A binder for this site on the SMI1 / KNR4 family (SUKH-1) protein from Streptosporangiales faced a mixed chemical problem. Aromatic rings, prolines and aliphatic side chains lay among charged groups, mostly aspartates, so it had to cover nonpolar surface without stranding charges away from water.

Target sequence: MNITEINGLPLPRELLDLLDSGRWRVPDDRARLAEVFGDRPVQPVFYQVDLMLSENAAWAGETSPYYLGEPDPIRPPGDIDPRRSLLIGDLGPDLPFALDYRGPGEPGVCYLASWGDRWVTVAESVADLAVRCGL

Starting minibinder, 87 residues: SDKEDVYKLIDIYKKLEKFMRDNNYSDEALYYAYAARKLLVRNPKKRREFLKVAKGKSIEEILKIIIALGKNPDKSIKEVKEIAKKQ

The two are predicted to dock like this:
């Protein structure tokens, strides 16, 4: 499947390359993964294209306040904007991480951290995430 | 309101997550706690019933109910509360 965008948001080149080469997958070194995200992975998954499509199908339209993290009146809706983000994985079963398109340049990677129920930045780009995780 | 119930659930889970982290709970316990969260976020009736049952309970008591709910997603909150007491 040669999908290059989801919800009108272009998938980064590095993510497409990782998907095409089979390198977009949960790394074997779980301690390294935990260090990158600041949380212990429970049932992690790095979404392949079919799951990425299904998980993002409702994301932009109907998202519970639970998944919005902290509100920010200066940059609403807050930690994340479902209309400007794409879910790309989960540390599981309910701890998603996403691309955030609201900044300039390559989308950064943010994660709904379990300890605070807010989104935090874990990498500056997919390329940065790949280096940090040893993909 | 339904939004108020979601914010109450957020507040409870912040405490549960801190408690589980501080007490080094197993991967299995974490799995069921987050499975239960997903259910409660998506089911307003169960969420409301859970909030009623959770009122006035310690975080440890609430966590037992939450883990039991994660293990028994098809059971009512009343049934899950009774299961949690037996643990």
């Amino acid at each position: 499947m040669n999908i290059t965008e989801i919800n009108g948001l272009p998938l980064p080149r590095e993510l497409l390359d990782l998907l095409d080469s089979g390198r977009w997958r949960v790394p074997d070194d779980r301690a390294r993964l935990a260090e990158v995200f600041g949380d212990r992975p429970v049932q992690p998954v790095f979404y392949q294209v079919d799951l990425m499509l299904s998980e993002n199908a409702a994301w932009a339209g109907e998202t519970s306040p639970y998944y919005l993290g902290e509100p920010d009146p200066i940059r609403p809706p807050g930690d994340i904007d479902p209309r400007r983000s794409l879910l790309i994985g989960d540390l599981g079963p309910d701890l998603p991480f996403a691309l955030d398109y609201r900044g300039p340049g390559e989308p950064g990677v943010c994660y709904l951290a379990s300890w605070g129920d807010r989104w935090v930045t874990v990498a500056e780009s997919v390329a940065d995430l790949a280096v940090r995780c040893g993909l | 309101s339904d939004k108020e119930d979601v914010y109450k659930l957020i507040d409870i889970y912040k405490k549960l997550e801190k408690f589980m982290r501080d007490n080094n709970y197993s991967d299995e316990a974490l799995y069921y706690a987050y499975a239960a969260r997903k259910l409660l976020v998506r089911n307003p009736k169960k969420r409301r019933e859970f909030l009623k049952v959770a009122k006035g309970k310690s975080i440890e008591e609430i966590l037992k109910i939450i883990i039991a709910l994660g293990k028994n997603p098809d059971k009512s909150i009343k049934e899950v509360k009774e299961i949690a007491k037996k643990q």

Every structure and binding effect described here was computed, and none was measured. Each design added binder mutations to the template, the best sequence up to that point, and was compared with it.

## Design 1: K14D/R21L

K14D/R21L lowered predicted affinity sharply. In the binder's first helix, Lys14 had rested against target Asp117 and Arg21 against target Trp115. The variant could not be placed reliably. An aspartate facing Asp117 may have been repelled, though neither mutation was tested alone.

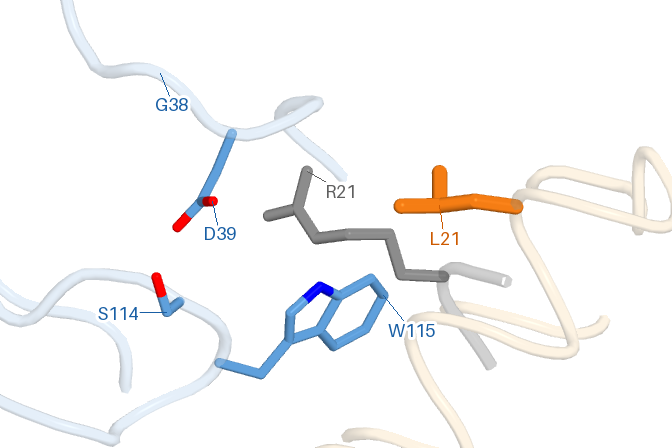
R21L is shown with target Gly38, Asp39, Ser114 and Trp115, with the old side chain gray, the new one orange and target residues blue. Each close-up shows one of several predicted models, with close polar atoms joined by dashes; the discussion ignores those that don't recur across predictions.

## Design 2: L30R/Y31Q

The L30R/Y31Q variant ranked lower. Both original residues, in the second helix, had covered target Val42, and Tyr31 also reached target Gln43 and Pro93. No dependable binding mode emerged, plausibly because polar replacements suited this largely nonpolar patch poorly.

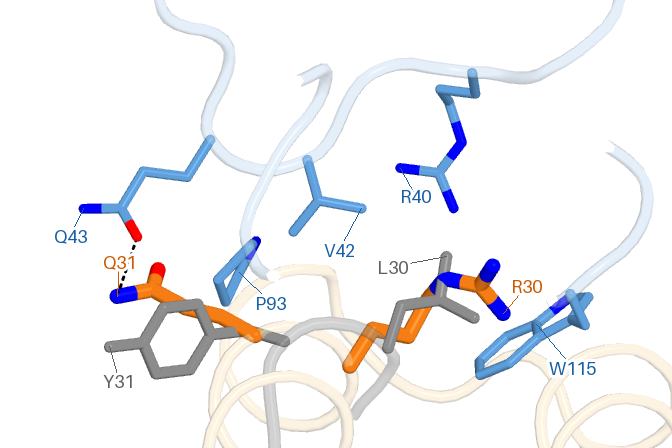
L30R and Y31Q appear with target Arg40, Val42, Gln43, Pro93 and Trp115.

## Design 3: Y13M/R37L

Computed binding went down with Y13M/R37L. Binder Tyr13 had only grazed target Tyr66, whereas Arg37 had hydrogen-bonded to that ring's residue and the target Asp94 backbone, and formed salt bridges with Asp94 and Asp117. Leucine could supply none of these bonds, a possible cause, but the new pose was uncertain.

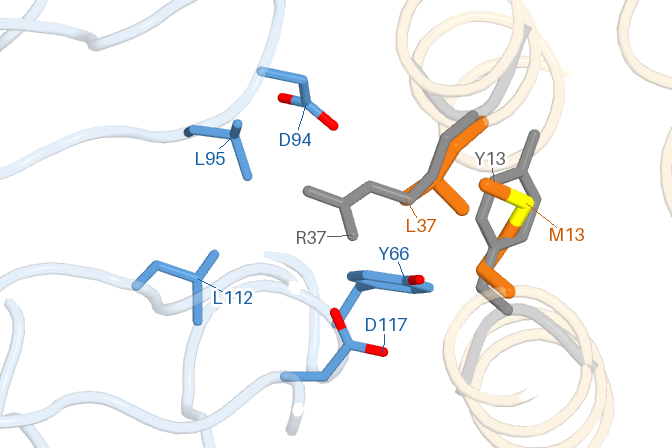
Y13M and R37L, laid onto the earlier pose, are shown near target Tyr66, Asp94, Leu95 and Asp117.

## Design 4: E17Q

E17Q was predicted to be neutral. Binder Glu17, in the first helix, had touched target Ser114 close to the like charge of Asp117. Glutamine removed that charge, hydrogen-bonded to the Ser114 backbone and met Trp115. However, binder Arg37 lost its salt bridge to Asp117, perhaps offsetting the gain.

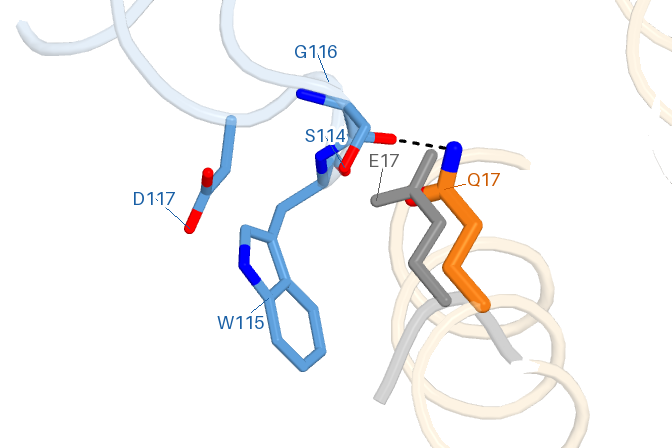
E17Q is drawn with target Ser114, Trp115, Gly116 and Asp117.

## Design 5: E17R

E17R also left predicted affinity about unchanged. Arginine bonded to the target Ser114 backbone, contacted Trp115 and paired with Asp117. Binder Arg37 again lost that partner, so one salt bridge may simply have replaced another.

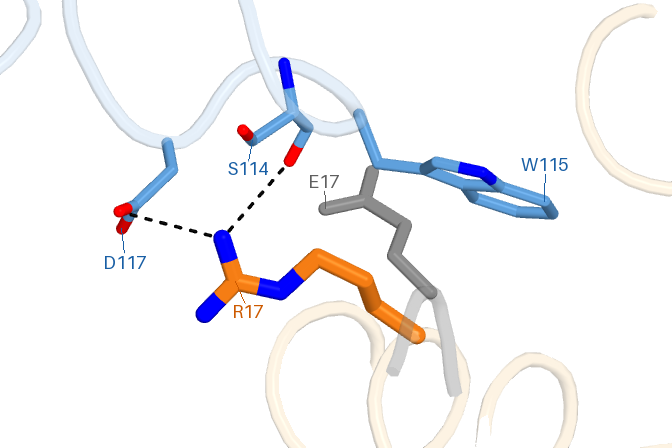
E17R is shown beside target Ser114, Trp115 and Asp117.

## Design 6: L9M/I10T

With L9M/I10T, predicted affinity fell. Both first-helix positions had lain against target Tyr66. Met9 still did, but the smaller, polar Thr10 hardly reached it, and the backbone hydrogen bond between binder Tyr25 and target Arg40 disappeared. Poorer cover of the ring may have contributed.

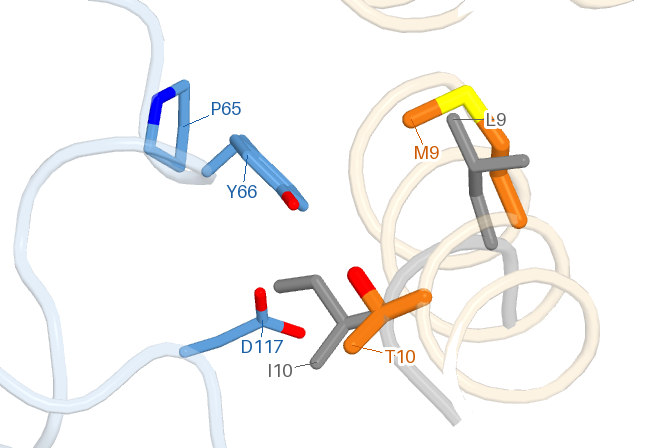
L9M and I10T appear with target Pro65, Tyr66 and Asp117.

## Design 7: L9F/I10L/K38R

L9F/I10L/K38R was predicted to be deleterious. It altered two contacts with target Tyr66 and, in the second helix, one with target Asp94. Each mutation preserved hydrophobicity or charge, yet the model gave no trustworthy pose, leaving the loss unexplained.

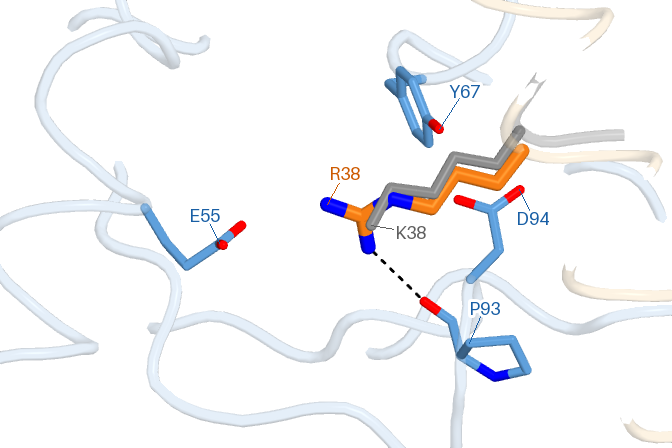
K38R is drawn with target Glu55, Tyr67, Pro93 and Asp94.

## Design 8: I10M/R21S/D27N

I10M/R21S/D27N ranked level with the template. Binder Met10 still met target Tyr66, and Ser21 still met target Trp115. Early in the second helix, Asn27 replaced aspartate's salt bridge to target Arg40 with a hydrogen bond, suggesting that a neutral polar partner could serve. The starting sequence remained the template.

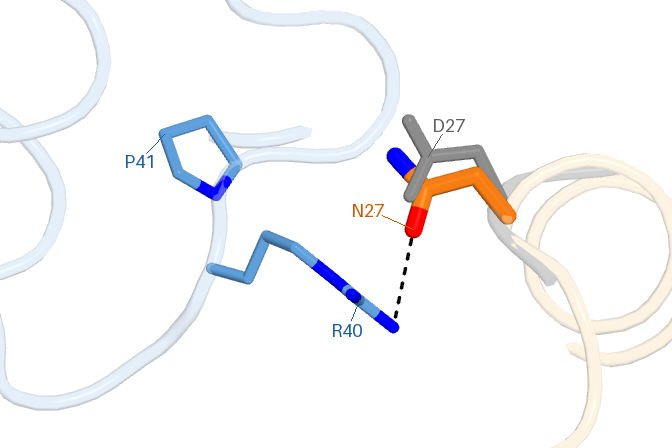
D27N is shown with target Arg40 and Pro41.

## Design 9: E17P/L30I/Y34E

Computed binding dropped for E17P/L30I/Y34E. The original residues had contacted target Ser114, Val42, Pro93 and Leu95, but the variant's placement was unresolved. Proline could have disrupted the first helix, and Glu34 would have brought charge to the nonpolar surface that Tyr34 had covered.

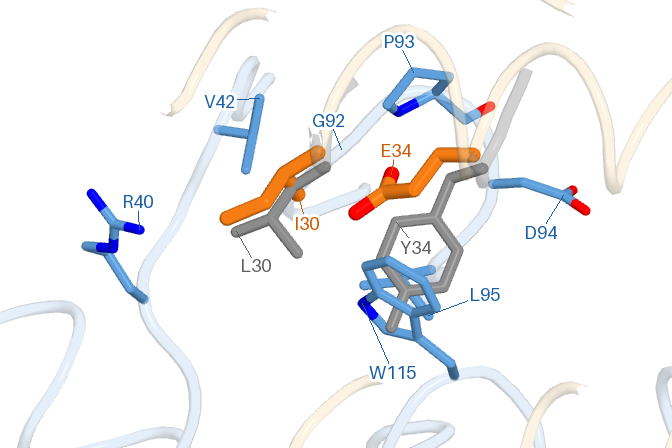
L30I and Y34E appear among target Arg40, Val42, Pro93, Asp94, Leu95 and Trp115.

## Design 10: K3T/E17T

K3T/E17T raised predicted affinity and became the template. Near the binder's N-terminus, Thr3 gave up lysine's steady contact with target Pro65. Thr17 nestled against target Ser114 and Trp115 without bringing a negative charge near Asp117. Removing that charge had not sufficed in designs 4 and 5, so threonine's shape or the mutation at position 3 may have mattered.

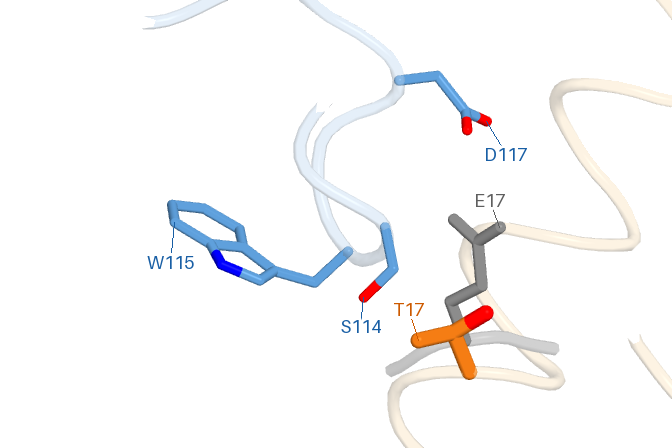
E17T is drawn beside target Ser114, Trp115 and Asp117.

## Design 11: R37K

R37K was predicted to be beneficial and was carried forward. Lysine lay against target Tyr66 and Asp94 but lacked arginine's hydrogen bonds and salt bridges. Meanwhile, binder Tyr7 reached target Pro65, and Thr17 bonded to the target Ser114 backbone. The slimmer cation may have let the helices settle more favorably.

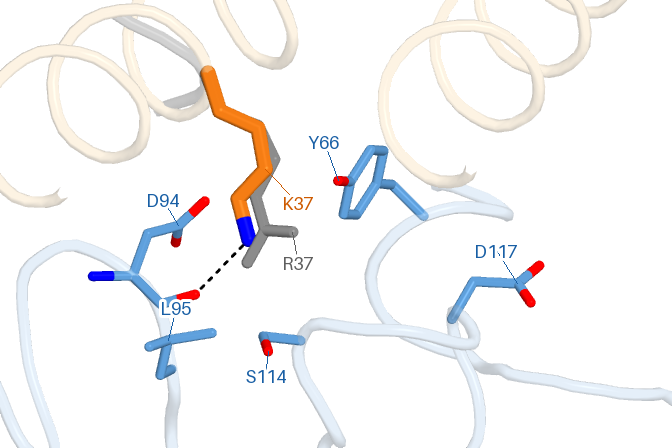
R37K is shown with target Tyr66, Asp94, Leu95, Ser114 and Asp117.

## Design 12: T17K

Predicted affinity fell steeply with T17K. Lysine gained a salt bridge to target Asp117 but surrendered threonine's contacts with Ser114 and Trp115. Binder Arg21 and Tyr34 also lost touch with that target loop. In this setting, the ion pair apparently could not repay the lost fit.

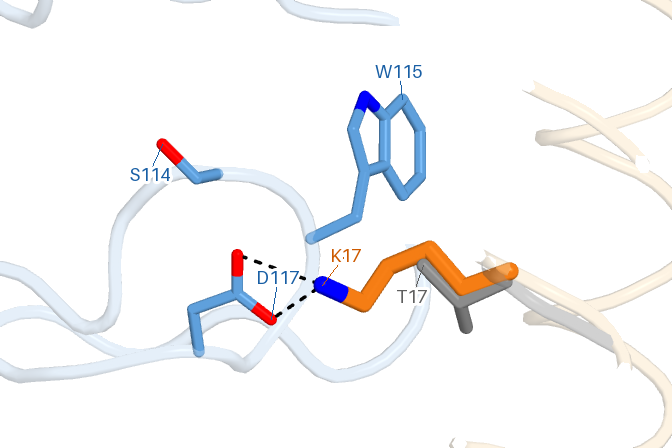
T17K appears with target Ser114, Trp115 and Asp117, with the old binder laid onto the new pose.

## Design 13: L30A

L30A ranked far lower. Leucine had covered target Val42, which alanine's methyl group scarcely reached, and binder Ile10 and Tyr34 lost contacts with target Asp117 and Ser114, respectively. This single mutation suggested that nonpolar bulk at position 30 supported the wider interface.

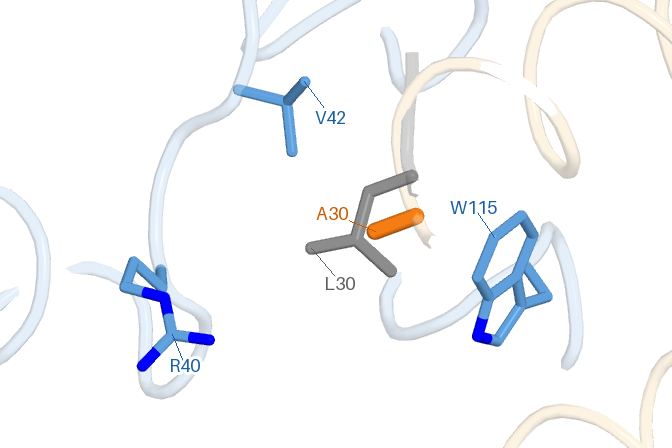
L30A is drawn with target Arg40, Val42 and Trp115.

## Design 14: Y34L/A35Y

The pair Y34L/A35Y reduced computed binding. Leu34 kept tyrosine's contacts with target Pro93 and Leu95 but not Ser114, from which binder Thr17 also detached. Tyr35, like alanine before it, only brushed Pro93, so its extra bulk seemed to offer little compensation.

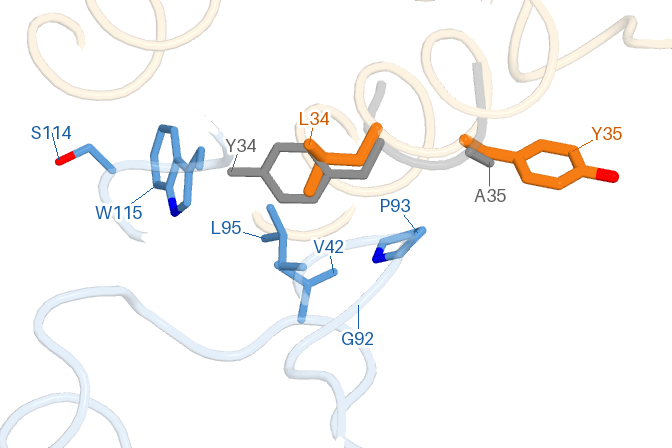
Y34L and A35Y are shown among target Val42, Pro93, Leu95, Ser114 and Trp115.

## Design 15: Y7N/R21K/K37R

Y7N/R21K/K37R was predicted to be strongly deleterious. Asn7 lost tyrosine's contact with target Pro65, and Lys21 lost arginine's salt bridge to target Asp39 and its contact with Trp115. Arg37 regained bonds to target Tyr66 and Asp94, while binder Thr17 lost its bond to target Ser114. This agreed with design 11, although all three mutations could have contributed.

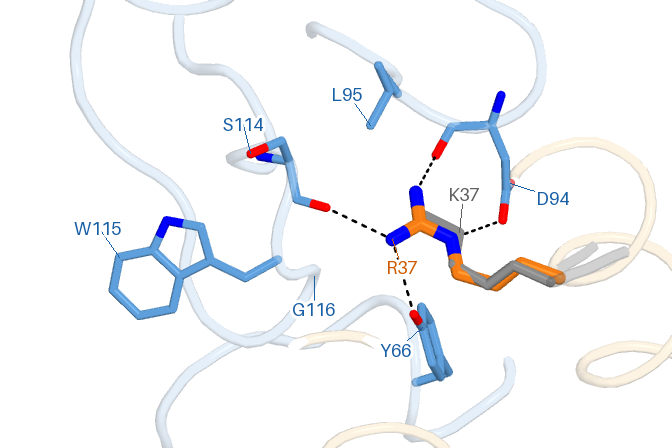
K37R appears with target Tyr66, Asp94, Leu95, Ser114, Trp115 and Gly116.

## Design 16: Y13V/T17K/Y34L

Y13V/T17K/Y34L ranked higher and became the template. Val13 touched target Trp115, where tyrosine had made no steady contact. Lys17 lost threonine's hydrogen bond but stayed against target Ser114 and Trp115 and paired with Asp39. Leu34 reached target Val42 and Trp115 as well as Pro93 and Leu95. Binder Met20, Leu30 and Ala33 also closed around Trp115, while Arg21 left it.

T17K alone and Y34L with A35Y had both lowered predicted affinity. Here, shrinking two tyrosines may have made room for the tryptophan, although no variant isolated that effect.

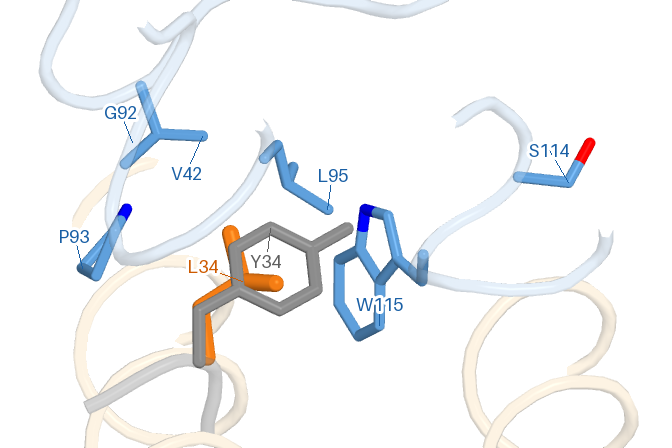
Y34L is drawn among target Val42, Pro93, Leu95, Ser114 and Trp115.

## What the predictions favored

Design 16 was the best overall. It carried K3T/Y13V/E17K/Y34L/R37K, ranked far above the start and had a confidently modelled interface.

Final sequence: SDTEDVYKLIDIVKKLKKFMRDNNYSDEALYYALAAKKLLVRNPKKRREFLKVAKGKSIEEILKIIIALGKNPDKSIKEVKEIAKKQ

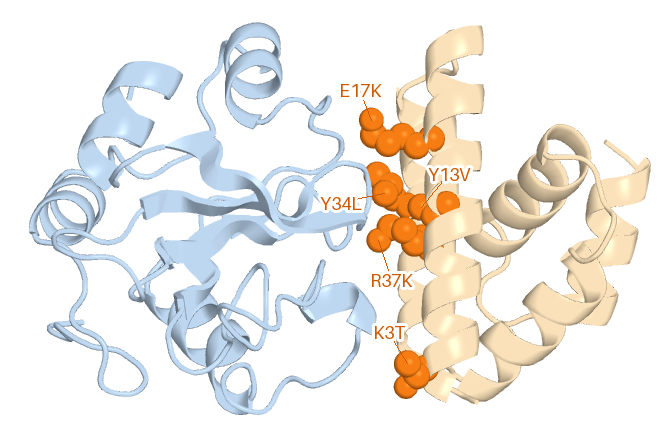
The final complex shows the target in pale blue, the binder in pale orange and the side chains that differ from the start as orange spheres.

The predictions favored a nonpolar center, with binder Val13, Met20, Leu30, Ala33 and Leu34 around target Trp115, and Leu30, Tyr31 and Leu34 over the patch formed by target Val42, Pro93 and Leu95. Binder Val6, Tyr7, Ile10 and Val41 supplied further hydrophobic cover for target Pro65, Tyr66 and Tyr67.

Complementary charges surrounded this center. Binder Lys14, Lys17 and Arg42 paired with target Asp117, Asp39 and Asp94, respectively, while position 27 offered target Arg40 an acid or amide. Lysine was preferred to arginine at position 37, but at position 17 it was favored only together with Val13 and Leu34.

The predictions argued against shrinking Leu30 and, less directly, against polar residues on the nonpolar patches, an acid at position 14 or proline in the first helix. They also discouraged gaining a salt bridge at the expense of close packing.